Engineer: The target is a secretion system C-terminal sorting domain-containing protein from Cytophagia.

Target sequence: MFAAFSVSAQTQALANRTSTDPNEKLKVEIFPNPTSDFLNIDLSNLNLKKPQLEIRSIIGTKMAVNVEDNGPKKYKVDVQSFPRGYYLVLVRDDRSKFQQTVRFSKK

Starting nanobody, numbered sequentially along the chain: QVQLVESGGGLVQAGGSLRLSCAASGFTVSRNVMYWYRQAPGKEREWVAAIFNFDDSTEYADSVKGRFTISRDNAKNTVYLQMNSLKPEDTAVYYCYVILRRDYWGQGTQVTVSA

Analyst: Every structure here, and the effect of every sequence change, is computed rather than measured.

Engineer: In the binder's CDR3, Arg101 lies against the target's Gln99 and hydrogen-bonds through its backbone to the target's Arg92. What does Arg101 to Tyr do?

Analyst: It is predicted to be neutral, so the starting design remains the parent sequence. Tyrosine gives up those contacts and rests on the target's Asp94, apparently an even trade.

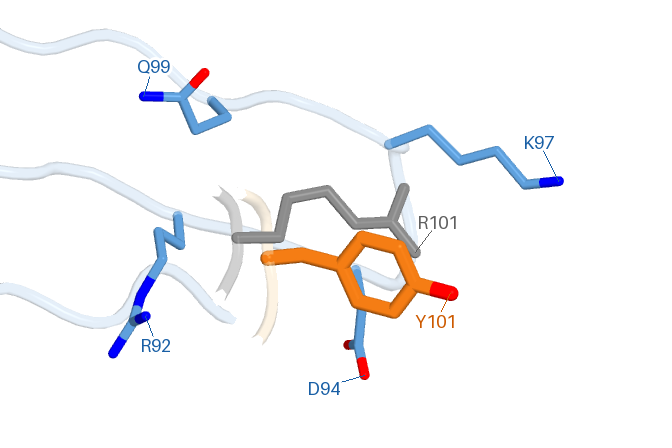
Arg101 to Tyr near the target's Arg92, Asp94 and Gln99, with the old side chain gray, the new one orange and target residues blue. Here and below, any dashes link polar atoms that lie close in one sampled model; the description keeps to bonds found in a majority of the models.

Engineer: Take Arg31 to Lys, Asn32 to Phe, Asp55 to Lys and Tyr97 to His. On the target, Arg31 grazes Thr18, Asn32 grazes Gln99, Asp55 salt-bridges to Arg103, and Tyr97 hydrogen-bonds to Arg56.

Analyst: This mutant underperforms in silico and has no reliable pose. A lysine facing the target's Arg103 could turn attraction into repulsion, though any of the swaps may contribute.

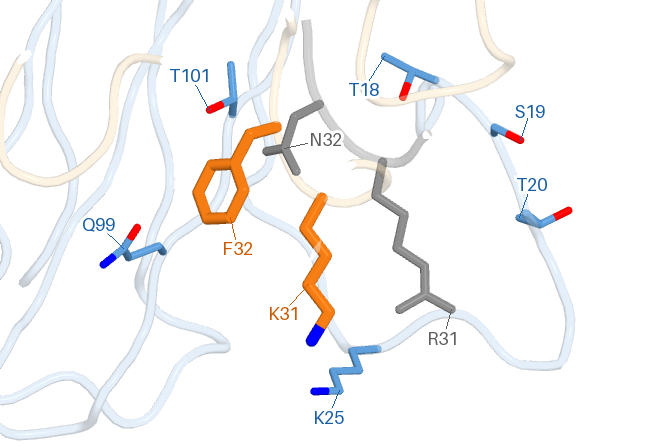
Arg31 to Lys and Asn32 to Phe, with the target's Thr18, Gln99 and Thr101.

Engineer: What about Asn53 to Arg, Glu59 to Val, Arg101 to Gly and Arg102 to Ser? The first two have no steady contacts, while both arginines reach the target's Arg92, Arg102 only faintly.

Analyst: Predicted binding is weaker, and the binder's placement becomes uncertain. Glycine and serine might loosen CDR3, but the cause isn't isolated.

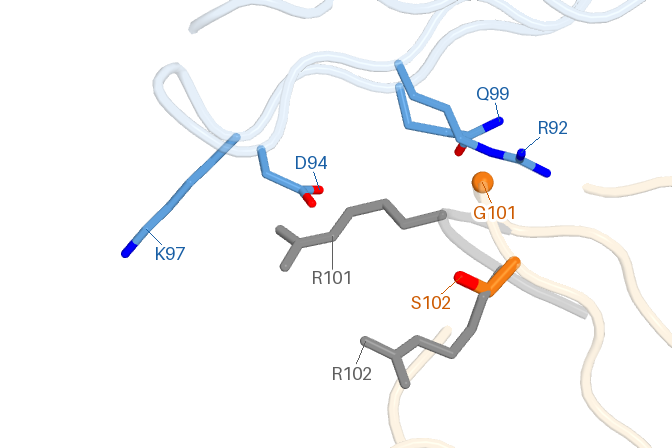
Arg101 to Gly and Arg102 to Ser, overlaid on the earlier pose near the target's Arg92 and Asp94.

Engineer: Suppose we reverse the charge beside the target's Arg92 and Gln99 with Arg101 to Asp.

Analyst: Predicted binding is about the same, and the parent sequence stays. The pose shifts and aspartate only brushes those two residues, suggesting that a positive charge here is dispensable.

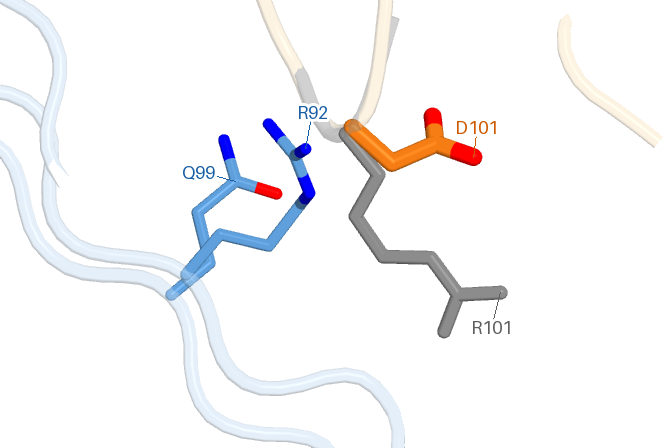
Arg101 to Asp by the target's Arg92 and Gln99, with the old binder overlaid on the new pose.

Engineer: Now Arg31 to Asn, Phe52 to Ser, Glu59 to Asp and Ile99 to Arg. Arg31 and Glu59 touch little or nothing, but Phe52 covers the target's Ile58, and Ile99 sits on its Arg56, Gly60 and Leu90.

Analyst: The combination is predicted to be deleterious, with no convincing pose. It plausibly costs nonpolar contact at both places and brings a positive charge near the target's Arg56.

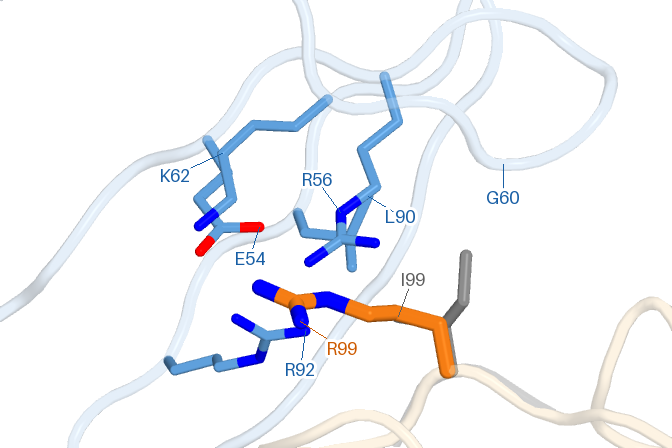
Ile99 to Arg, overlaid on the earlier pose near the target's Arg56, Gly60 and Leu90.

Engineer: And Arg101 to Trp, again where arginine meets the target's Arg92 and Gln99?

Analyst: It outperforms in silico and becomes the parent sequence. Tryptophan keeps the backbone bond to Arg92 and lies against the target's Asp94 and Lys97, while the binder's Phe54 picks up the target's Val102. Adding a broad ring while keeping that bond, which tyrosine loses, may explain the gain.

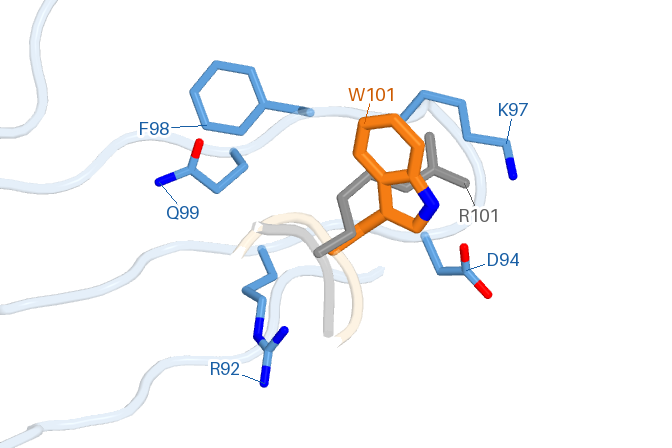
Arg101 to Trp among the target's Arg92, Asp94, Lys97 and Gln99.

Engineer: How does Ile99 to Tyr fare, over the target's Arg56, Gly60 and Leu90?

Analyst: Predicted binding is much weaker, and no dependable pose emerges. The larger ring may not fit with the binder's Leu100 and Trp101 following it.

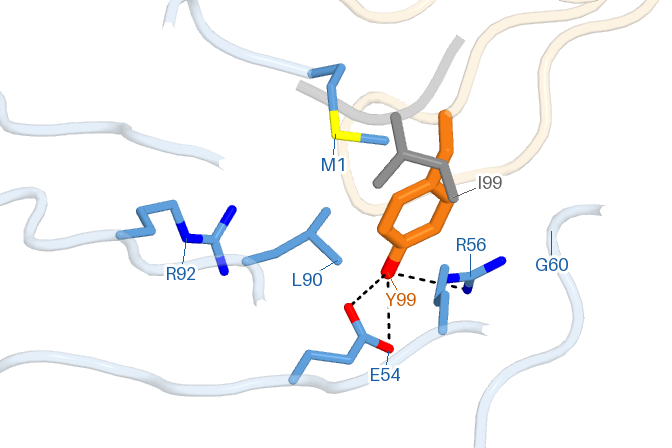
Ile99 to Tyr, with the target's Arg56, Gly60 and Leu90.

Engineer: The binder's Arg102 now forms a salt bridge with the target's Asp94. What happens with Arg102 to Pro?

Analyst: That swap is predicted to be beneficial and is carried forward. The pose shifts, and proline makes no lasting target contact. Contacts at this position don't explain the gain, but proline restricts the backbone and may favor a useful CDR3 shape.

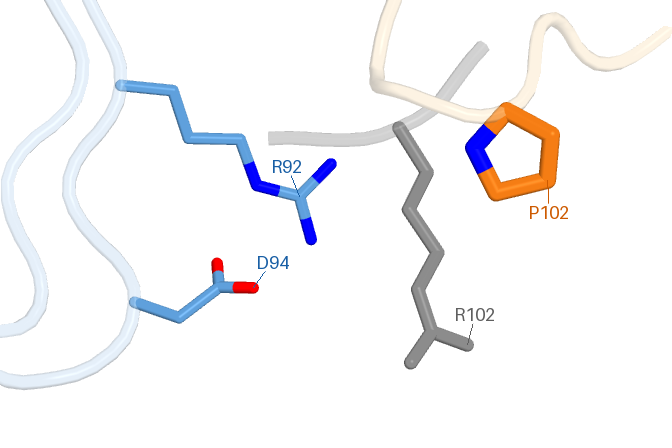
Arg102 to Pro near the target's Arg92 and Asp94.

Engineer: In CDR2, Asn53 just brushes the target's Thr101. What about Asn53 to Ser?

Analyst: It underperforms badly in silico. Serine hydrogen-bonds to the Thr101 backbone in a shifted pose, and the binder's Val33 and Phe52 gain contacts. But its Tyr35 loses a bond to the target's Gly60, and its Phe54 leaves the target's Leu88 and Thr101. Those losses seem to outweigh the gains.

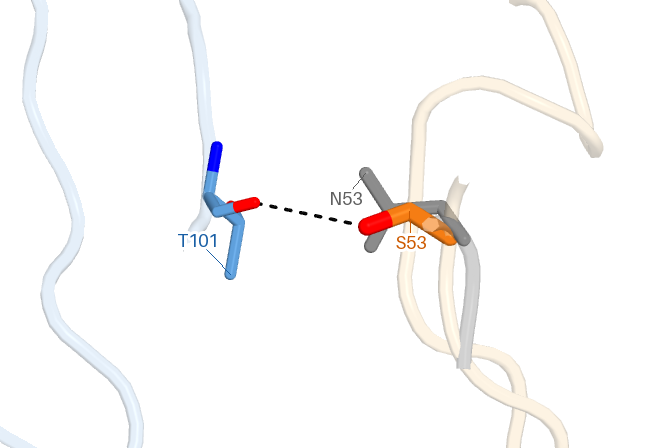
Asn53 to Ser beside the target's Thr101, with the old binder overlaid on the new pose.

Engineer: With Pro102 in place, Ile99 still sits on the target's Arg56, Gly60 and Leu90. What does Ile99 to Tyr do here?

Analyst: Again it is predicted to be strongly deleterious, with no settled pose. Proline alone evidently doesn't let the loop accommodate the ring.

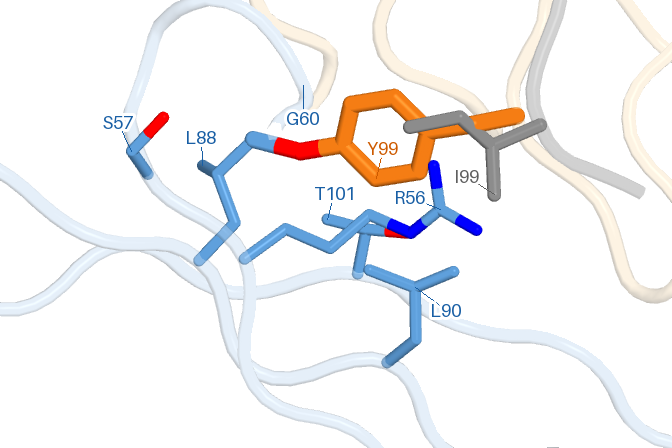
Ile99 to Tyr, with the target's Arg56, Gly60, Leu88 and Leu90.

Engineer: Consider Tyr35 to Leu, Phe54 to Ile, Tyr97 to Thr and Asp103 to Trp. Tyr35 hydrogen-bonds to the target's backbone at Ile58 and Gly60, and Phe54 covers its Leu88 and Thr101 through Arg103. Tyr97 and Asp103 both hold its Arg56.

Analyst: Predicted binding is far weaker. In a shifted pose, Leu35 only skims the target's Ile58, Ile54 moves to its Gln100, and Thr97 loses contact. Trp103 lies on the target's Arg56, Gly60 and Leu88, but that packing probably can't replace the lost hydrogen bonds and salt bridge.

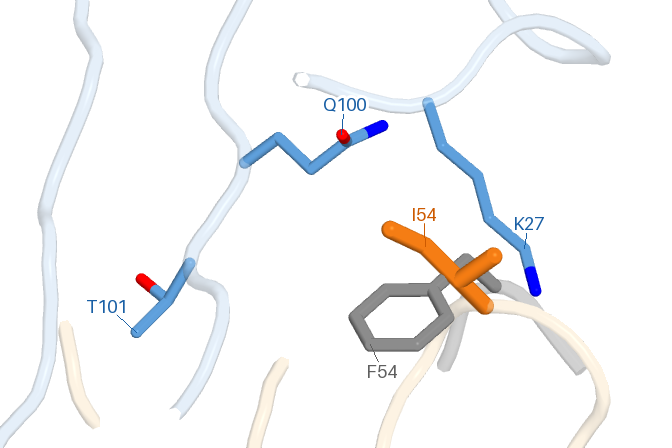
Phe54 to Ile near the target's Gln100 and Thr101, with the old binder overlaid on the new pose.

Engineer: Next come Asn53 to His, Ile99 to Tyr, Leu100 to Gly and Trp101 to Arg. Asn53 and Ile99 sit as before. Leu100 and Trp101 make backbone bonds to the target's Arg92, and Trp101 now also hydrogen-bonds to its Glu54 and packs along Leu90 to Arg92.

Analyst: This mutant outperforms by a wide margin in silico and becomes the parent sequence. The pose shifts, and Tyr99 covers the target's Leu88 as well as Arg56, Gly60 and Leu90. Arg101 salt-bridges to the target's Asp94, despite lying against the like-charged Arg92. His53 and Gly100 touch only lightly, and the binder's Arg31 gains a backbone bond to the target's Gln99. Glycine may supply the room or flexibility that tyrosine lacked earlier, though no single swap can take the credit.

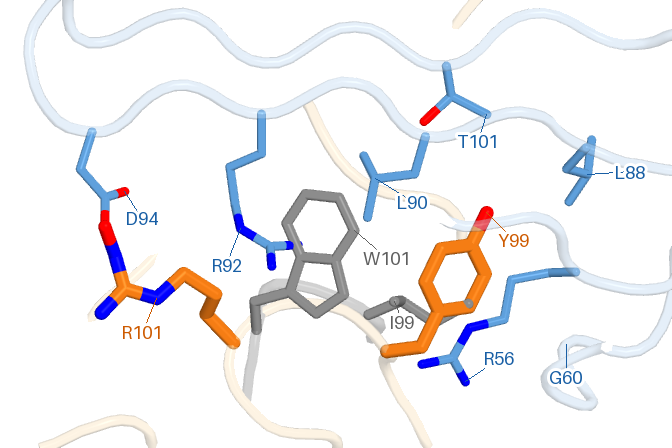
Trp101 to Arg and Ile99 to Tyr, with the target's Arg56, Leu88, Leu90, Arg92 and Asp94.

Engineer: What if that stretch, running from the target's Arg56 and Leu88 to its Asp94, takes Tyr99 to Ile, Gly100 to Leu, Arg101 to Ser and Pro102 to Gly? Only the proline is out of contact.

Analyst: Predicted binding is weaker. The pose moves, Ile99 misses the target's Leu88, Ser101 loses the salt bridge, and the binder's Arg31 loses its backbone bond. Leu100 and Gly102 offer little in return, so the losses probably add up.

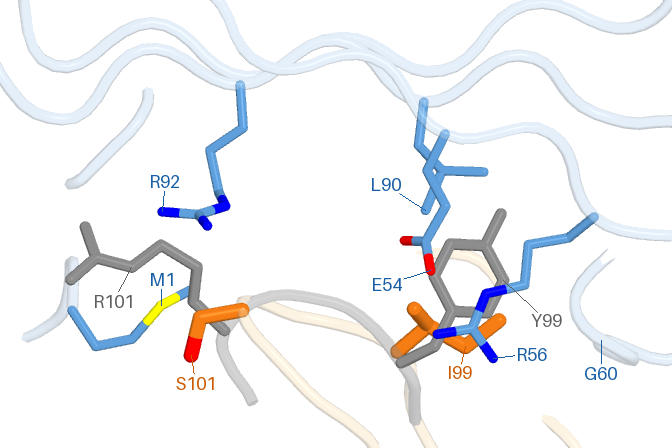
Tyr99 to Ile and Arg101 to Ser near the target's Arg56, Leu90 and Arg92, with the old binder overlaid on the new pose.

Engineer: Take Asn32 to Lys, Phe52 to Tyr, Ser57 to Ala and Tyr97 to Lys. On the target, Asn32 hydrogen-bonds to Gln99, Ser57 to Arg103, and Tyr97 to Arg56 and the Gly60 backbone. Phe52 rests on Ile58 and Leu88.

Analyst: The set is predicted to be highly deleterious, leaving no trustworthy pose. Likely contributors are the removal of hydrogen-bonding partners and the added positive charge against an arginine-rich face.

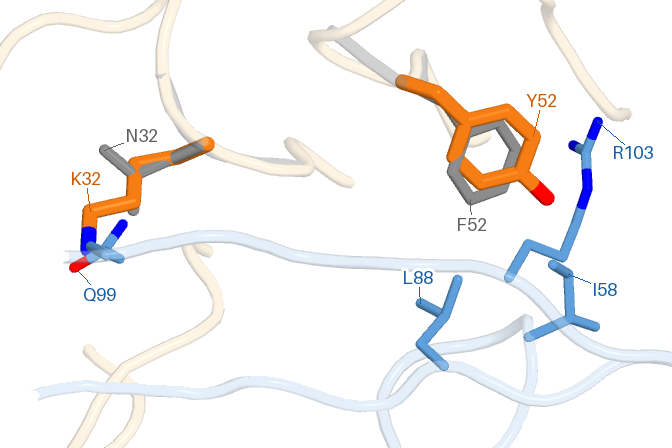
Phe52 to Tyr and Asn32 to Lys, overlaid on the earlier pose near the target's Ile58, Leu88 and Gln99.

Engineer: What about Tyr99 to Gly alone, removing the ring from the target's Arg56, Gly60, Leu88 and Leu90?

Analyst: It underperforms in silico. Glycine scarcely reaches Arg56 and Leu90, the binder's Tyr35 and Phe52 lose some packing, and its Arg101 loses the salt bridge. The ring seems both to fill this patch and to steady the contacts around it.

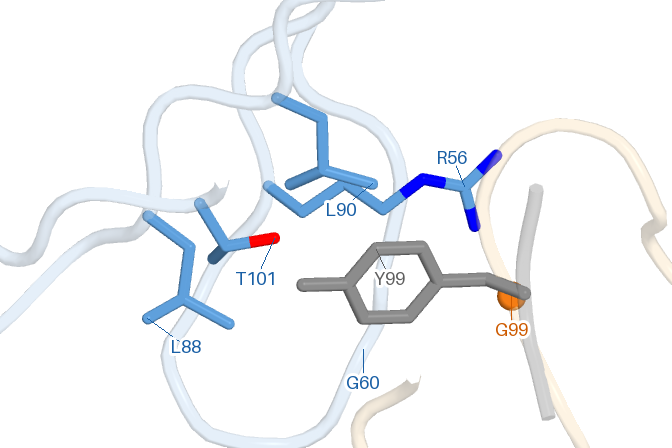
Tyr99 to Gly over the target's Arg56, Gly60, Leu88 and Leu90.

Engineer: Now Val33 to Leu, Tyr35 to Phe, Phe54 to Trp and Asp55 to Tyr. Val33 grazes the target's Leu88 and Thr101, and Phe54 packs there and on its Arg103. Asp55 pairs with that arginine, and Tyr35 grips the target's Ile58 to Gly60 loop.

Analyst: Predicted binding falls sharply, and the pose is unresolved. Tyr35's hydroxyl and Asp55's charge both disappear while larger side chains arrive, so lost bonds, crowding or both could be responsible.

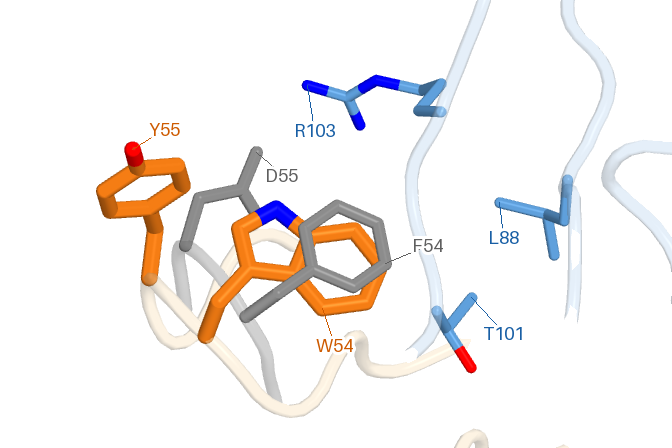
Phe54 to Trp and Asp55 to Tyr, overlaid on the earlier pose near the target's Leu88, Thr101 and Arg103.

Engineer: The binder's Asp103 salt-bridges to the target's Arg56. How does Asp103 to Leu do?

Analyst: It is predicted to be severely deleterious, with no credible pose. Leucine is similar in size but cannot pair with arginine, so this lone swap suggests the salt bridge is an anchor.

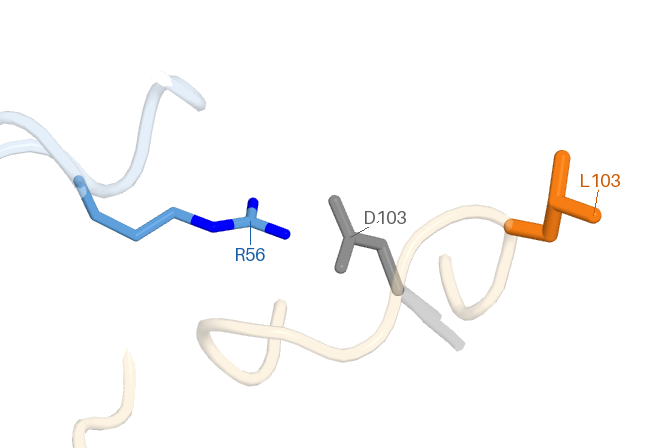
Asp103 to Leu, overlaid on the earlier pose beside the target's Arg56.

Engineer: What about Asp56 to Gly, Ser57 to Phe, Tyr99 to Ile and Gly100 to Leu? Asp56 has no steady partner, Ser57 bonds to the target's Arg103, and Tyr99 and Gly100 lie over its Arg56 and Leu90.

Analyst: The mutant underperforms heavily in silico. The pose shifts, Phe57 lies on the target's Tyr86 and Arg103, and Ile99 misses its Gly60 and Leu88. Gly56 and Leu100 add little. The binder's Tyr35 also lets go of Gly60, so the damage probably spans several sites.

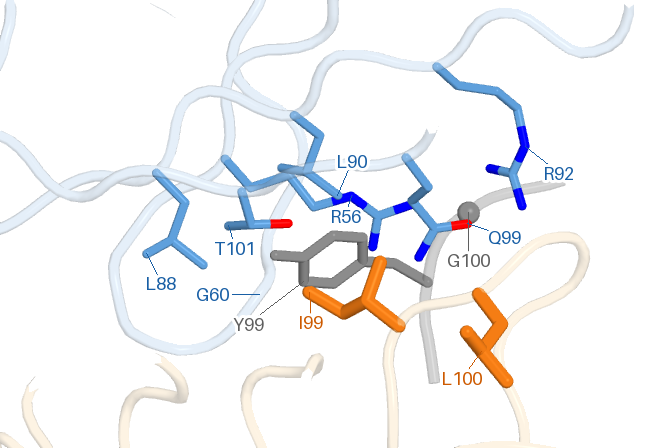
Tyr99 to Ile and Gly100 to Leu, with the target's Arg56, Gly60, Leu88 and Leu90.

Engineer: And Ser57 to Trp by itself, where the binder's serine hydrogen-bonds to the target's Arg103?

Analyst: Predicted binding is much weaker. Tryptophan contacts the target's Ile58, Tyr86 and Arg103, but the hydrogen bond is gone. As in the Phe57 mutant, aromatic packing seems a poor substitute for a small polar partner.

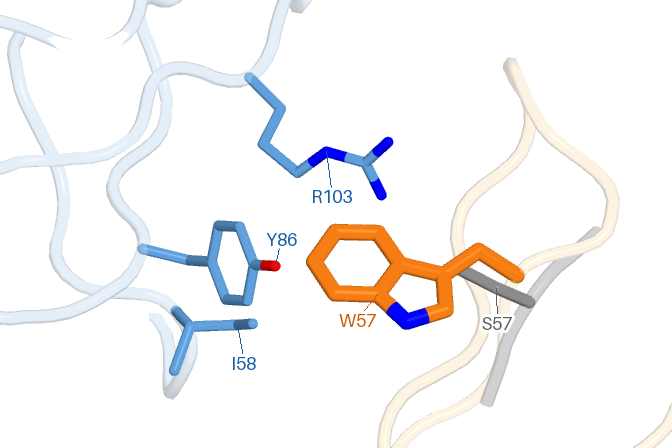
Ser57 to Trp among the target's Ile58, Tyr86 and Arg103.

Engineer: Which design comes out best overall?

Analyst: The current parent sequence, which has a confidently modelled interface and far stronger predicted binding than the start. It carries Asn53 to His, Ile99 to Tyr, Leu100 to Gly and Arg102 to Pro, with position 101 back at arginine.

Final sequence: QVQLVESGGGLVQAGGSLRLSCAASGFTVSRNVMYWYRQAPGKEREWVAAIFHFDDSTEYADSVKGRFTISRDNAKNTVYLQMNSLKPEDTAVYYCYVYGRPDYWGQGTQVTVSA

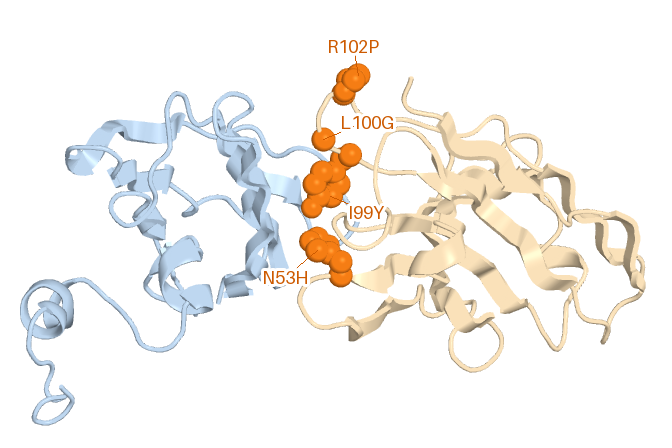
The final complex, with the target pale blue, the binder pale orange and side chains that differ from the start as orange spheres.

Engineer: So what does this target want from a binder?

Analyst: The predictions favor acidic and hydrogen-bonding partners for its arginines: the binder's Asp103 and Tyr97 for Arg56, and Asp55 and Ser57 for Arg103. Single swaps support Asp103 and Ser57 most directly.

They also favor aromatic cover for its nonpolar surface. The binder's Tyr35, with framework Tyr37 and Trp47, holds the target's Ile58 to Gly60 loop, the tyrosines bonding to its backbone. The binder's Phe52, Phe54 and Tyr99 surround the target's Leu88, though Tyr99 helps only in the design that also has His53, Gly100, Arg101 and Pro102. The binder's position 101 is more tolerant, with tryptophan or arginine able to reach the target's Asp94.

The predictions disfavor hydrophobic replacements for the arginines' partners, serine at the binder's position 53, tyrosine at 99 beside Leu100 and Trp101, and stripping the side chain from 99.